Interviewer: The target is an MSMEG_0567/Sll0786 family nitrogen starvation N-acetyltransferase from Miltoncostaea, possibly just one domain of it.

Its sequence is: MGDRGAGAGVDVRVARSPEDVAAHHRVRREVFVAEQGIFEHDDRDAWDDHALKVVAEVDGRIVGAVRLYPLDEAGLWKGDRLAVLRDARRLRVGAPLVRFAVATAGGHGGTRMIALIQRRNVPFFGSLGWSAIGAESDFRGTTHQEMEIALAGAEPGFAPGGYAWAYGV

The starting design, a 64-residue minibinder, is: MEEEIKILSPPLRYSDEYVSFVVKYNGKPHQAFADIENLILEIEGKKFQVYLEDGKWKAELIEE

The predicted pose of the binder on its target:
Amino acid sequence: MGDRGAGAGVDVRVARSPEDVAAHHRVRREVFVAEQGIFEHDDRDAWDDHALKVVAEVDGRIVGAVRLYPLDEAGLWKGDRLAVLRDARRLRVGAPLVRFAVATAGGHGGTRMIALIQRRNVPFFGSLGWSAIGAESDFRGTTHQEMEIALAGAEPGFAPGGYAWAYGV
Amino acid sequence: MEEEIKILSPPLRYSDEYVSFVVKYNGKPHQAFADIENLILEIEGKKFQVYLEDGKWKAELIEE
């Protein structure tokens, strides 16, 4: 009944078209530059040249973003830049974004994904199966927790049909 | 026995003034922060100079 904002109505995909890529970066700017003021102009860095960029769309509007990329250790992936527009946060698009990133990394042969998570979001990531690694740390007044999740694609013969369709959709 | 640290990422922008690196230190990955101007990481009270050599990011202990 009240599942309009649930993951069933959310279209999550890798941003491939110029329009999707622009929308991915727009969501990040609206959150990290305009709302949070962490960056003056944009939040881009060298990872944007080869990271997988993901968008979430609801009712024809792209309202969420996340990016993921492999690190310099076999099987190890990282996610970051999880952003949802303020007016879309009640639509619960964060979980579909994180689940899609996990599945995508697994489909690329990843065995583990890590992320640096602000304390307020730790329960959310925990509810998605992520586990804390090590102790919390403070940096410039913000408390962070490193977290990890094992990727299902690490198992030989894992049936990644969802991974393949996740890439295509 | 030499100090073992491996840089697993290029600089990841954290803000206009800071970057982070994913590093492997004492066998475990974690994310450490550096001022973008000098690229010095502090991990468990030790400082490391990060630099780029032959296309690979490396770190070297700064002894005090």

How does it sit?

Designer: All structures and binding outcomes here are computed predictions, not measurements. A binder loop, residues 8 to 16, runs past the target's Asp72, Trp47 and Phe39, with its Arg13 reaching into an acidic stretch around Asp42. Two binder strands, carrying Tyr18, Val22, Lys24, Gln31 and Phe33, meet the target's Glu73, Lys78, Leu116, Phe139 and Glu146. Each round is compared with the template, the best design so far.

Interviewer: How do you rate the binder's Leu12→Ile?

Designer: Beneficial, the prediction says, so it enters the template. In the loop, leucine lies against the target's Trp47, Tyr69 and Lys78, while isoleucine keeps only Lys78. The contacts don't explain the gain.

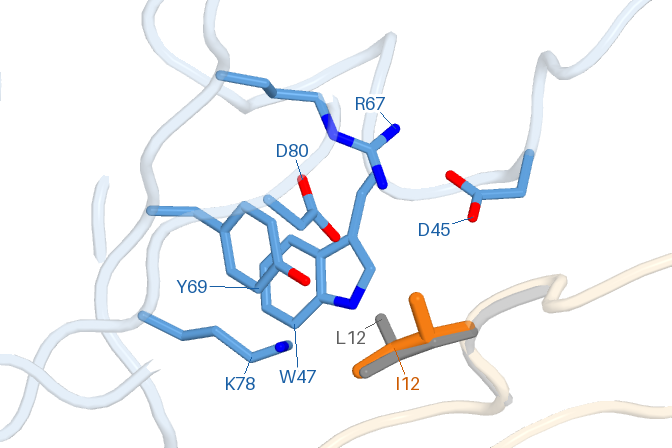
Leu12→Ile near Trp47, Tyr69 and Lys78, with the old side chain gray, the new one orange and target residues blue. Only one of the repeated predictions is pictured each time, with dashes for its possible hydrogen bonds; only those that persist from model to model count as bonds in the text.

Interviewer: True or false: Phe33→Met, on the second strand, changes predicted binding very little.

Designer: True, so phenylalanine stays. Methionine keeps the nonpolar contact with the target's Leu116 and Phe139 and adds His144. Gains elsewhere may be offset by losses, including the salt bridge from the binder's Arg13.

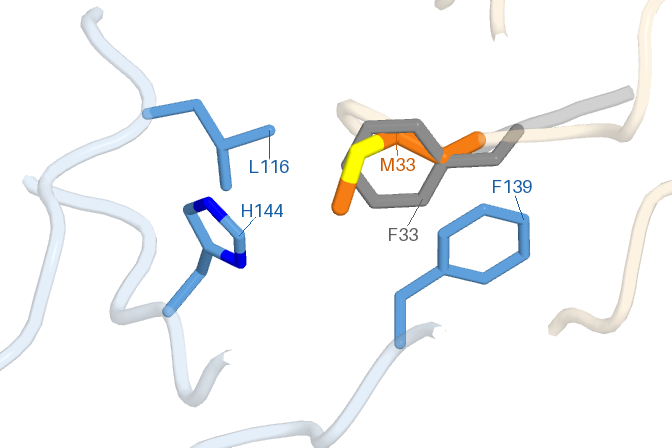
Phe33→Met by the target's Leu116, Phe139 and His144.

Interviewer: Does Phe33→Trp leave the target more firmly bound?

Designer: No, less firmly, as modelled. Tryptophan reaches the target's Ser137 and His144 as well as Leu116 and Phe139, but its double ring may be too bulky to sit comfortably.

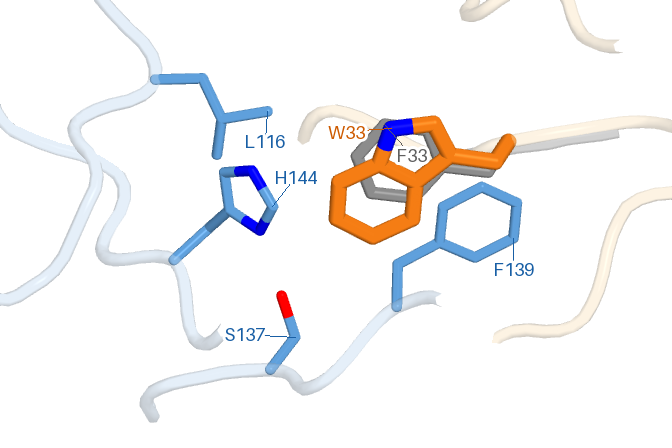
Phe33→Trp by the target's Leu116, Ser137, Phe139 and His144.

Interviewer: What's your rating for Asp16→Phe, in the loop?

Designer: Very harmful to predicted binding. Despite the nearby like charge, aspartate hydrogen-bonds to the backbone of the target's Glu40, and it rests on Phe39. Phenylalanine merely leans on Glu40, so the lost bond probably matters.

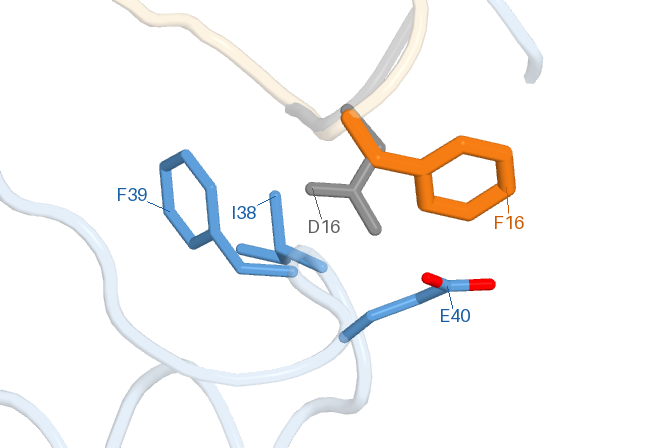
Asp16→Phe by the target's Ile38, Phe39 and Glu40.

Interviewer: Is it true that Leu8→His with Gln31→Leu makes little difference?

Designer: No, predicted binding deteriorates sharply. In the template, Leu8 pairs backbones with the target's Asp72, and Gln31 hydrogen-bonds to Lys78 and Glu146. The variant can't be placed reliably on the target, and neither substitution can be singled out.

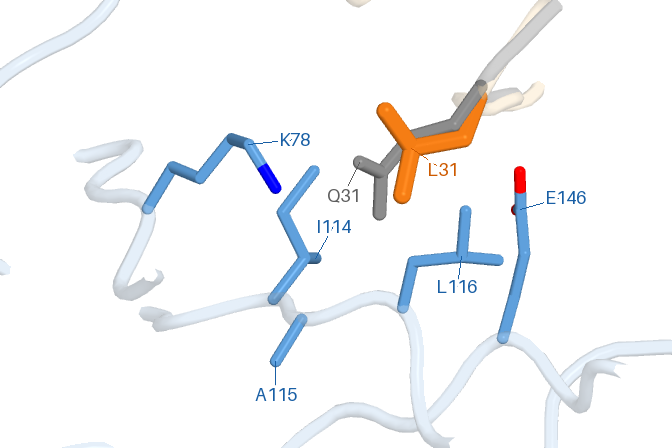
Gln31→Leu, laid onto the earlier pose, near the target's Lys78, Leu116 and Glu146.

Interviewer: I'm curious whether Leu8→Asn tightens the hold.

Designer: No, the modelled hold is far weaker. Asparagine only grazes the target's Leu71, Asp72 and Glu73, losing the backbone bond to Asp72 and the packing against Glu73. Leucine may help hold that backbone in place.

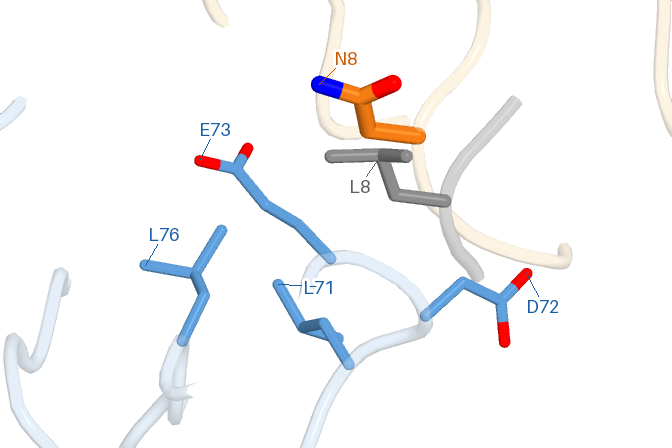
Leu8→Asn by the target's Leu71, Asp72 and Glu73.

Interviewer: How would you judge Asp16→Lys?

Designer: Harmful, by the prediction. A positive charge might seem to suit the target's Glu40, but lysine forms no salt bridge and just brushes Ile38 and Phe39. Again the bond to Glu40's backbone is gone.

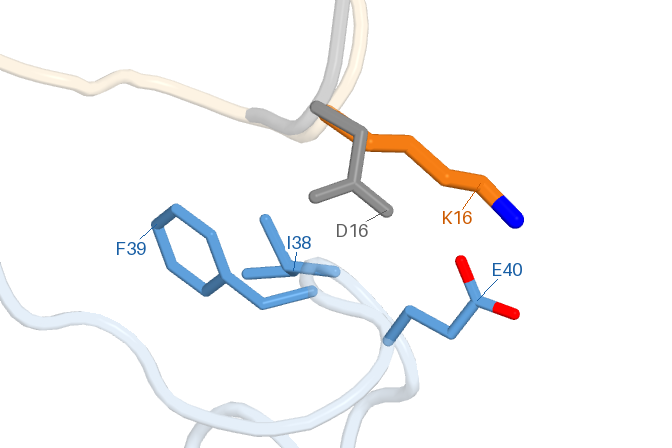
Asp16→Lys by the target's Ile38, Phe39 and Glu40.

Interviewer: True or false: Lys24→Leu, on the first strand, hardly affects binding.

Designer: True, as computed, and the template stands. Leucine gives up the salt bridge to the target's Glu73 and scarcely meets it, suggesting that this charge pair contributes little.

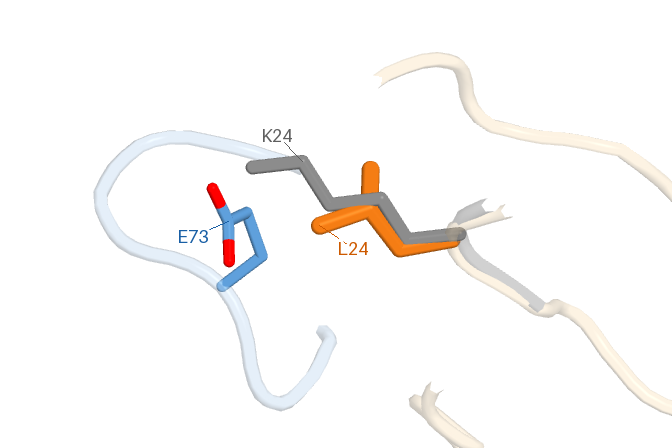
Lys24→Leu by the target's Glu73.

Interviewer: Is the target held more firmly with Gln31→Ser?

Designer: Yes, in the prediction, and serine joins the template. It loses glutamine's hydrogen bond to the target's Lys78, but keeps the Leu116 contact and the backbone bond to Glu146, and adds a side-chain bond to Glu146. The short hydroxyl probably reinforces that pairing. The binder's Ile12 also settles against Trp47.

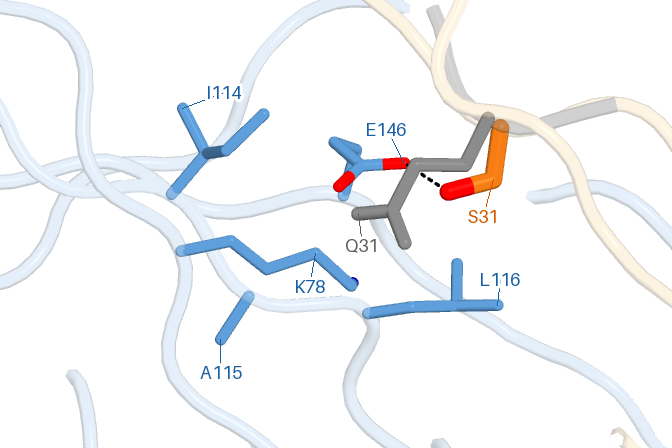
Gln31→Ser by the target's Lys78, Leu116 and Glu146.

Interviewer: Rate Leu8→Arg together with Pro11→Leu.

Designer: Predicted to be very harmful. Arginine makes a salt bridge with the target's Glu73 but loses the backbone bond to Asp72, while position 11 only skims Trp47 either way. Removing proline could also loosen the loop, so the blame can't be divided.

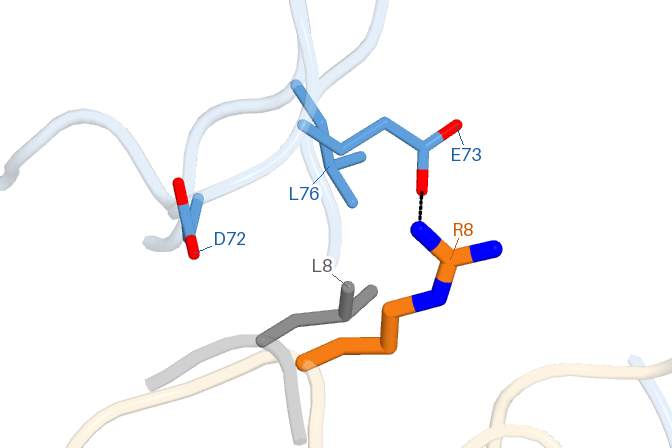
Leu8→Arg by the target's Asp72, Glu73 and Leu76.

Interviewer: Would you say Arg13→Glu leaves binding about the same?

Designer: No, modelled binding falls steeply. Glutamate keeps the main-chain bonds to the target's Asp45 and Arg81, but loses the Phe39 packing, the Asp42 salt bridge and the bonds to the backbones of Asp42 and Arg44. This acidic stretch probably repels it too.

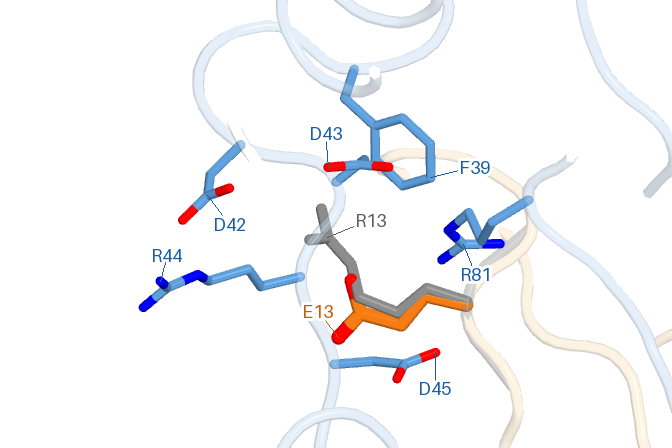
Arg13→Glu by the target's Phe39, Asp42, Arg44 and Asp45.

Interviewer: Does Tyr18→Met, on the first strand, firm up binding?

Designer: No, binding is expected to weaken. Methionine still lies against the target's Phe139 and Arg140, but lacks tyrosine's hydrogen bond to Arg140. That bond, the flat ring, or both may matter.

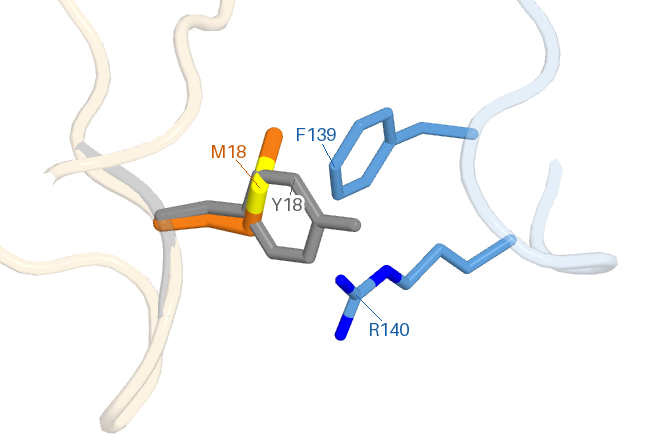
Tyr18→Met by the target's Phe139 and Arg140.

Interviewer: What's your verdict on Ile12→Asn with Pro29→Asn?

Designer: Very harmful, as computed. Asn12 gains hydrogen bonds to the target's Tyr69, Asp80 and Arg81 but loses the packing against Lys78. Position 29, on the second strand, makes only glancing contact either way. New polar bonds may not repay lost nonpolar packing, though either substitution could be responsible.

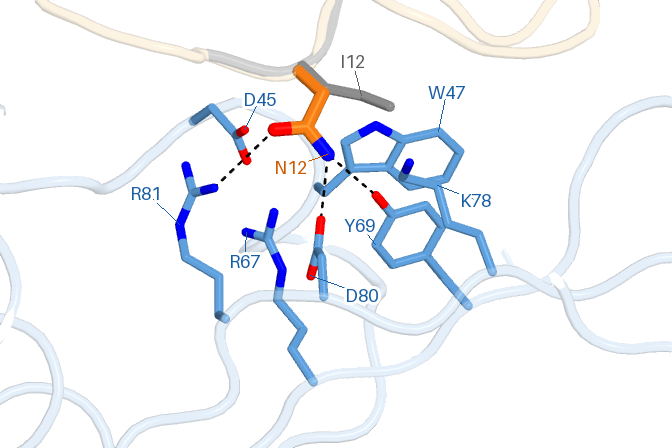
Ile12→Asn by the target's Trp47, Tyr69, Lys78, Asp80 and Arg81.

Interviewer: True or false: Arg13→Lys changes little.

Designer: True for predicted binding, and arginine stays. Lysine still lies against the target's Phe39 and Asp45 and bonds to Asp42's backbone, though the salt bridge and Arg44 bond go. A long, positive side chain seems to be what counts.

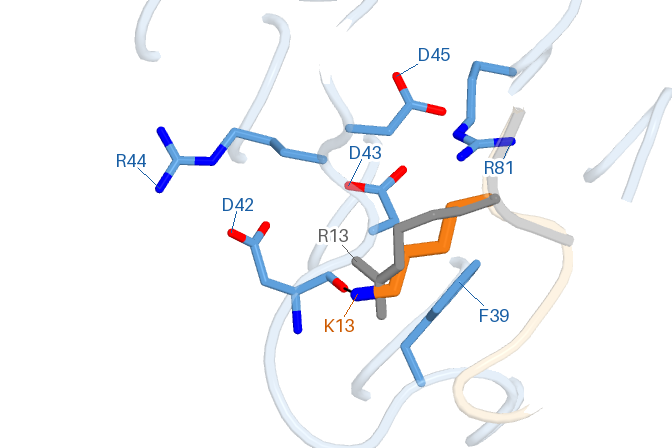
Arg13→Lys by the target's Phe39, Asp42, Arg44 and Asp45.

Interviewer: I wonder whether Ile12→Ser with Ser15→Glu binds more firmly.

Designer: No, far less firmly in the model. Ser12 trades packing on the target's Trp47 and Lys78 for a hydrogen bond to Asp45, while the binder's Glu15 gains a salt bridge with Arg140. Lost packing is again a suspect, but isn't isolated.

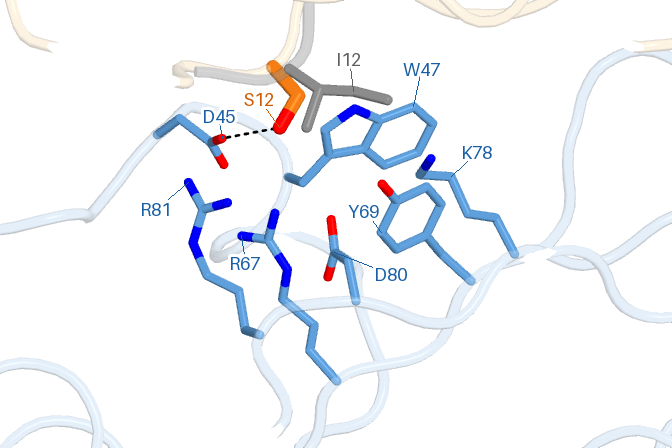
Ile12→Ser by the target's Asp45, Trp47 and Lys78.

Interviewer: How does Asp16→Phe rate now that the template carries Ser31?

Designer: Still predicted to be harmful, though less severely. The ring now rests on the target's Phe39, but it cannot replace the hydrogen bond to Glu40's backbone.

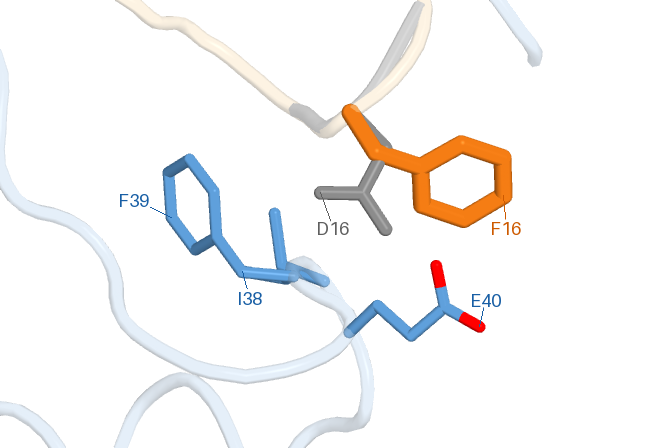
Asp16→Phe by the target's Ile38, Phe39 and Glu40.

Interviewer: Is it fair to say Lys24→Arg makes little difference?

Designer: Yes, computed binding is about level, so lysine stays. Arginine keeps the salt bridge with the target's Glu73. Since leucine does about as well, this position looks tolerant.

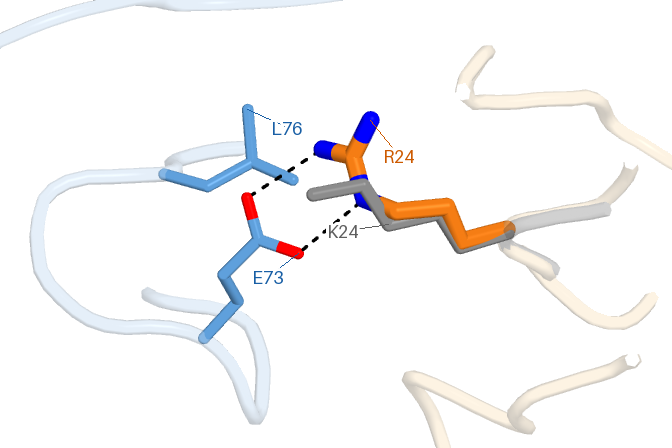
Lys24→Arg by the target's Glu73 and Leu76.

Interviewer: Do Pro10→Ala and Glu17→Arg together give a firmer hold?

Designer: Yes, a firmer predicted hold, and both enter the template. Like proline, Ala10 lies against the target's Trp47, but its backbone also hydrogen-bonds to it, as that of the binder's Pro11 now does. Position 17 has no lasting target contact either way. The new bonds are a plausible cause, but neither substitution appears alone.

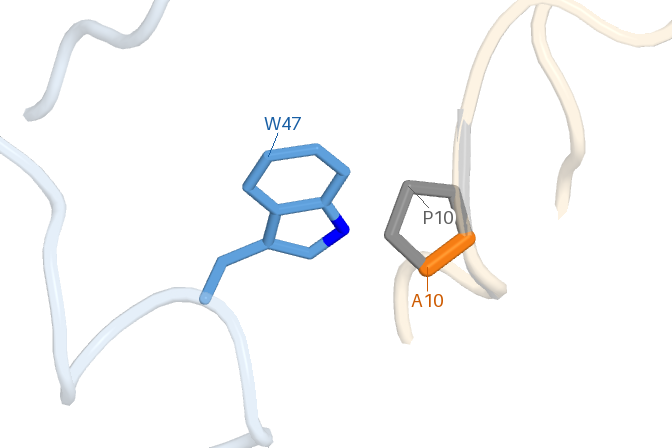
Pro10→Ala by the target's Trp47.

Interviewer: How do you rate Tyr14→Phe, in the loop?

Designer: Neutral, by the prediction, so tyrosine stays. Phenylalanine loses the hydrogen bond to the target's His144, but still packs against it and Phe139, and adds Leu116. The binder's Lys56 also loses its salt bridge to Asp72. The hydroxyl seems dispensable.

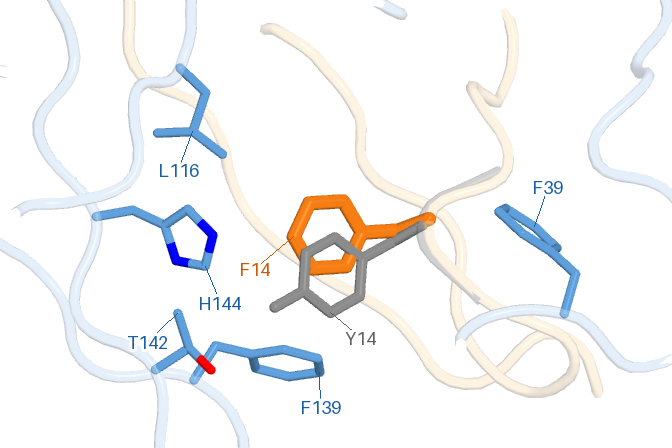
Tyr14→Phe by the target's Leu116, Phe139 and His144.

Interviewer: Which design comes out best overall?

Designer: The one carrying Pro10→Ala, Leu12→Ile, Glu17→Arg and Gln31→Ser. It is predicted to bind far better than the start, with a confidently modelled interface.

Its sequence is: MEEEIKILSAPIRYSDRYVSFVVKYNGKPHSAFADIENLILEIEGKKFQVYLEDGKWKAELIEE

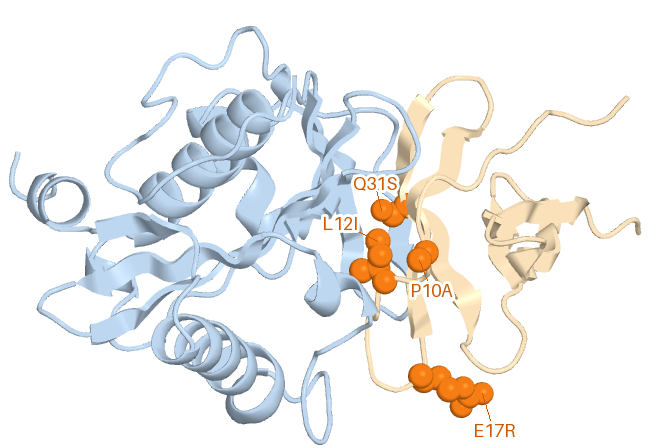
The final complex, with the target pale blue, the binder pale orange and the changed side chains as orange spheres.

Interviewer: So what does this target want from a binder?

Designer: The predictions favor a loop held by backbone bonds, from the binder's Leu8 to the target's Asp72, and from Ala10 and Pro11 to Trp47. Within that loop they favor isoleucine at 12 against Trp47 and Lys78, arginine or lysine at 13 for the acidic stretch, and aspartate at 16 for Glu40's backbone.

Around the target's Phe139, they favor an aromatic ring at binder position 14, tyrosine at 18, and phenylalanine or methionine at 33. Serine at 31 suits the target's Glu146, and position 24 is forgiving.

They disfavor asparagine at 8, glutamate at 13, phenylalanine or lysine at 16, methionine at 18 and tryptophan at 33. Polar residues at 12 look risky, though they appear only in paired substitutions. Extra contacts alone don't ensure better predicted binding, especially when they displace a backbone bond or nonpolar packing.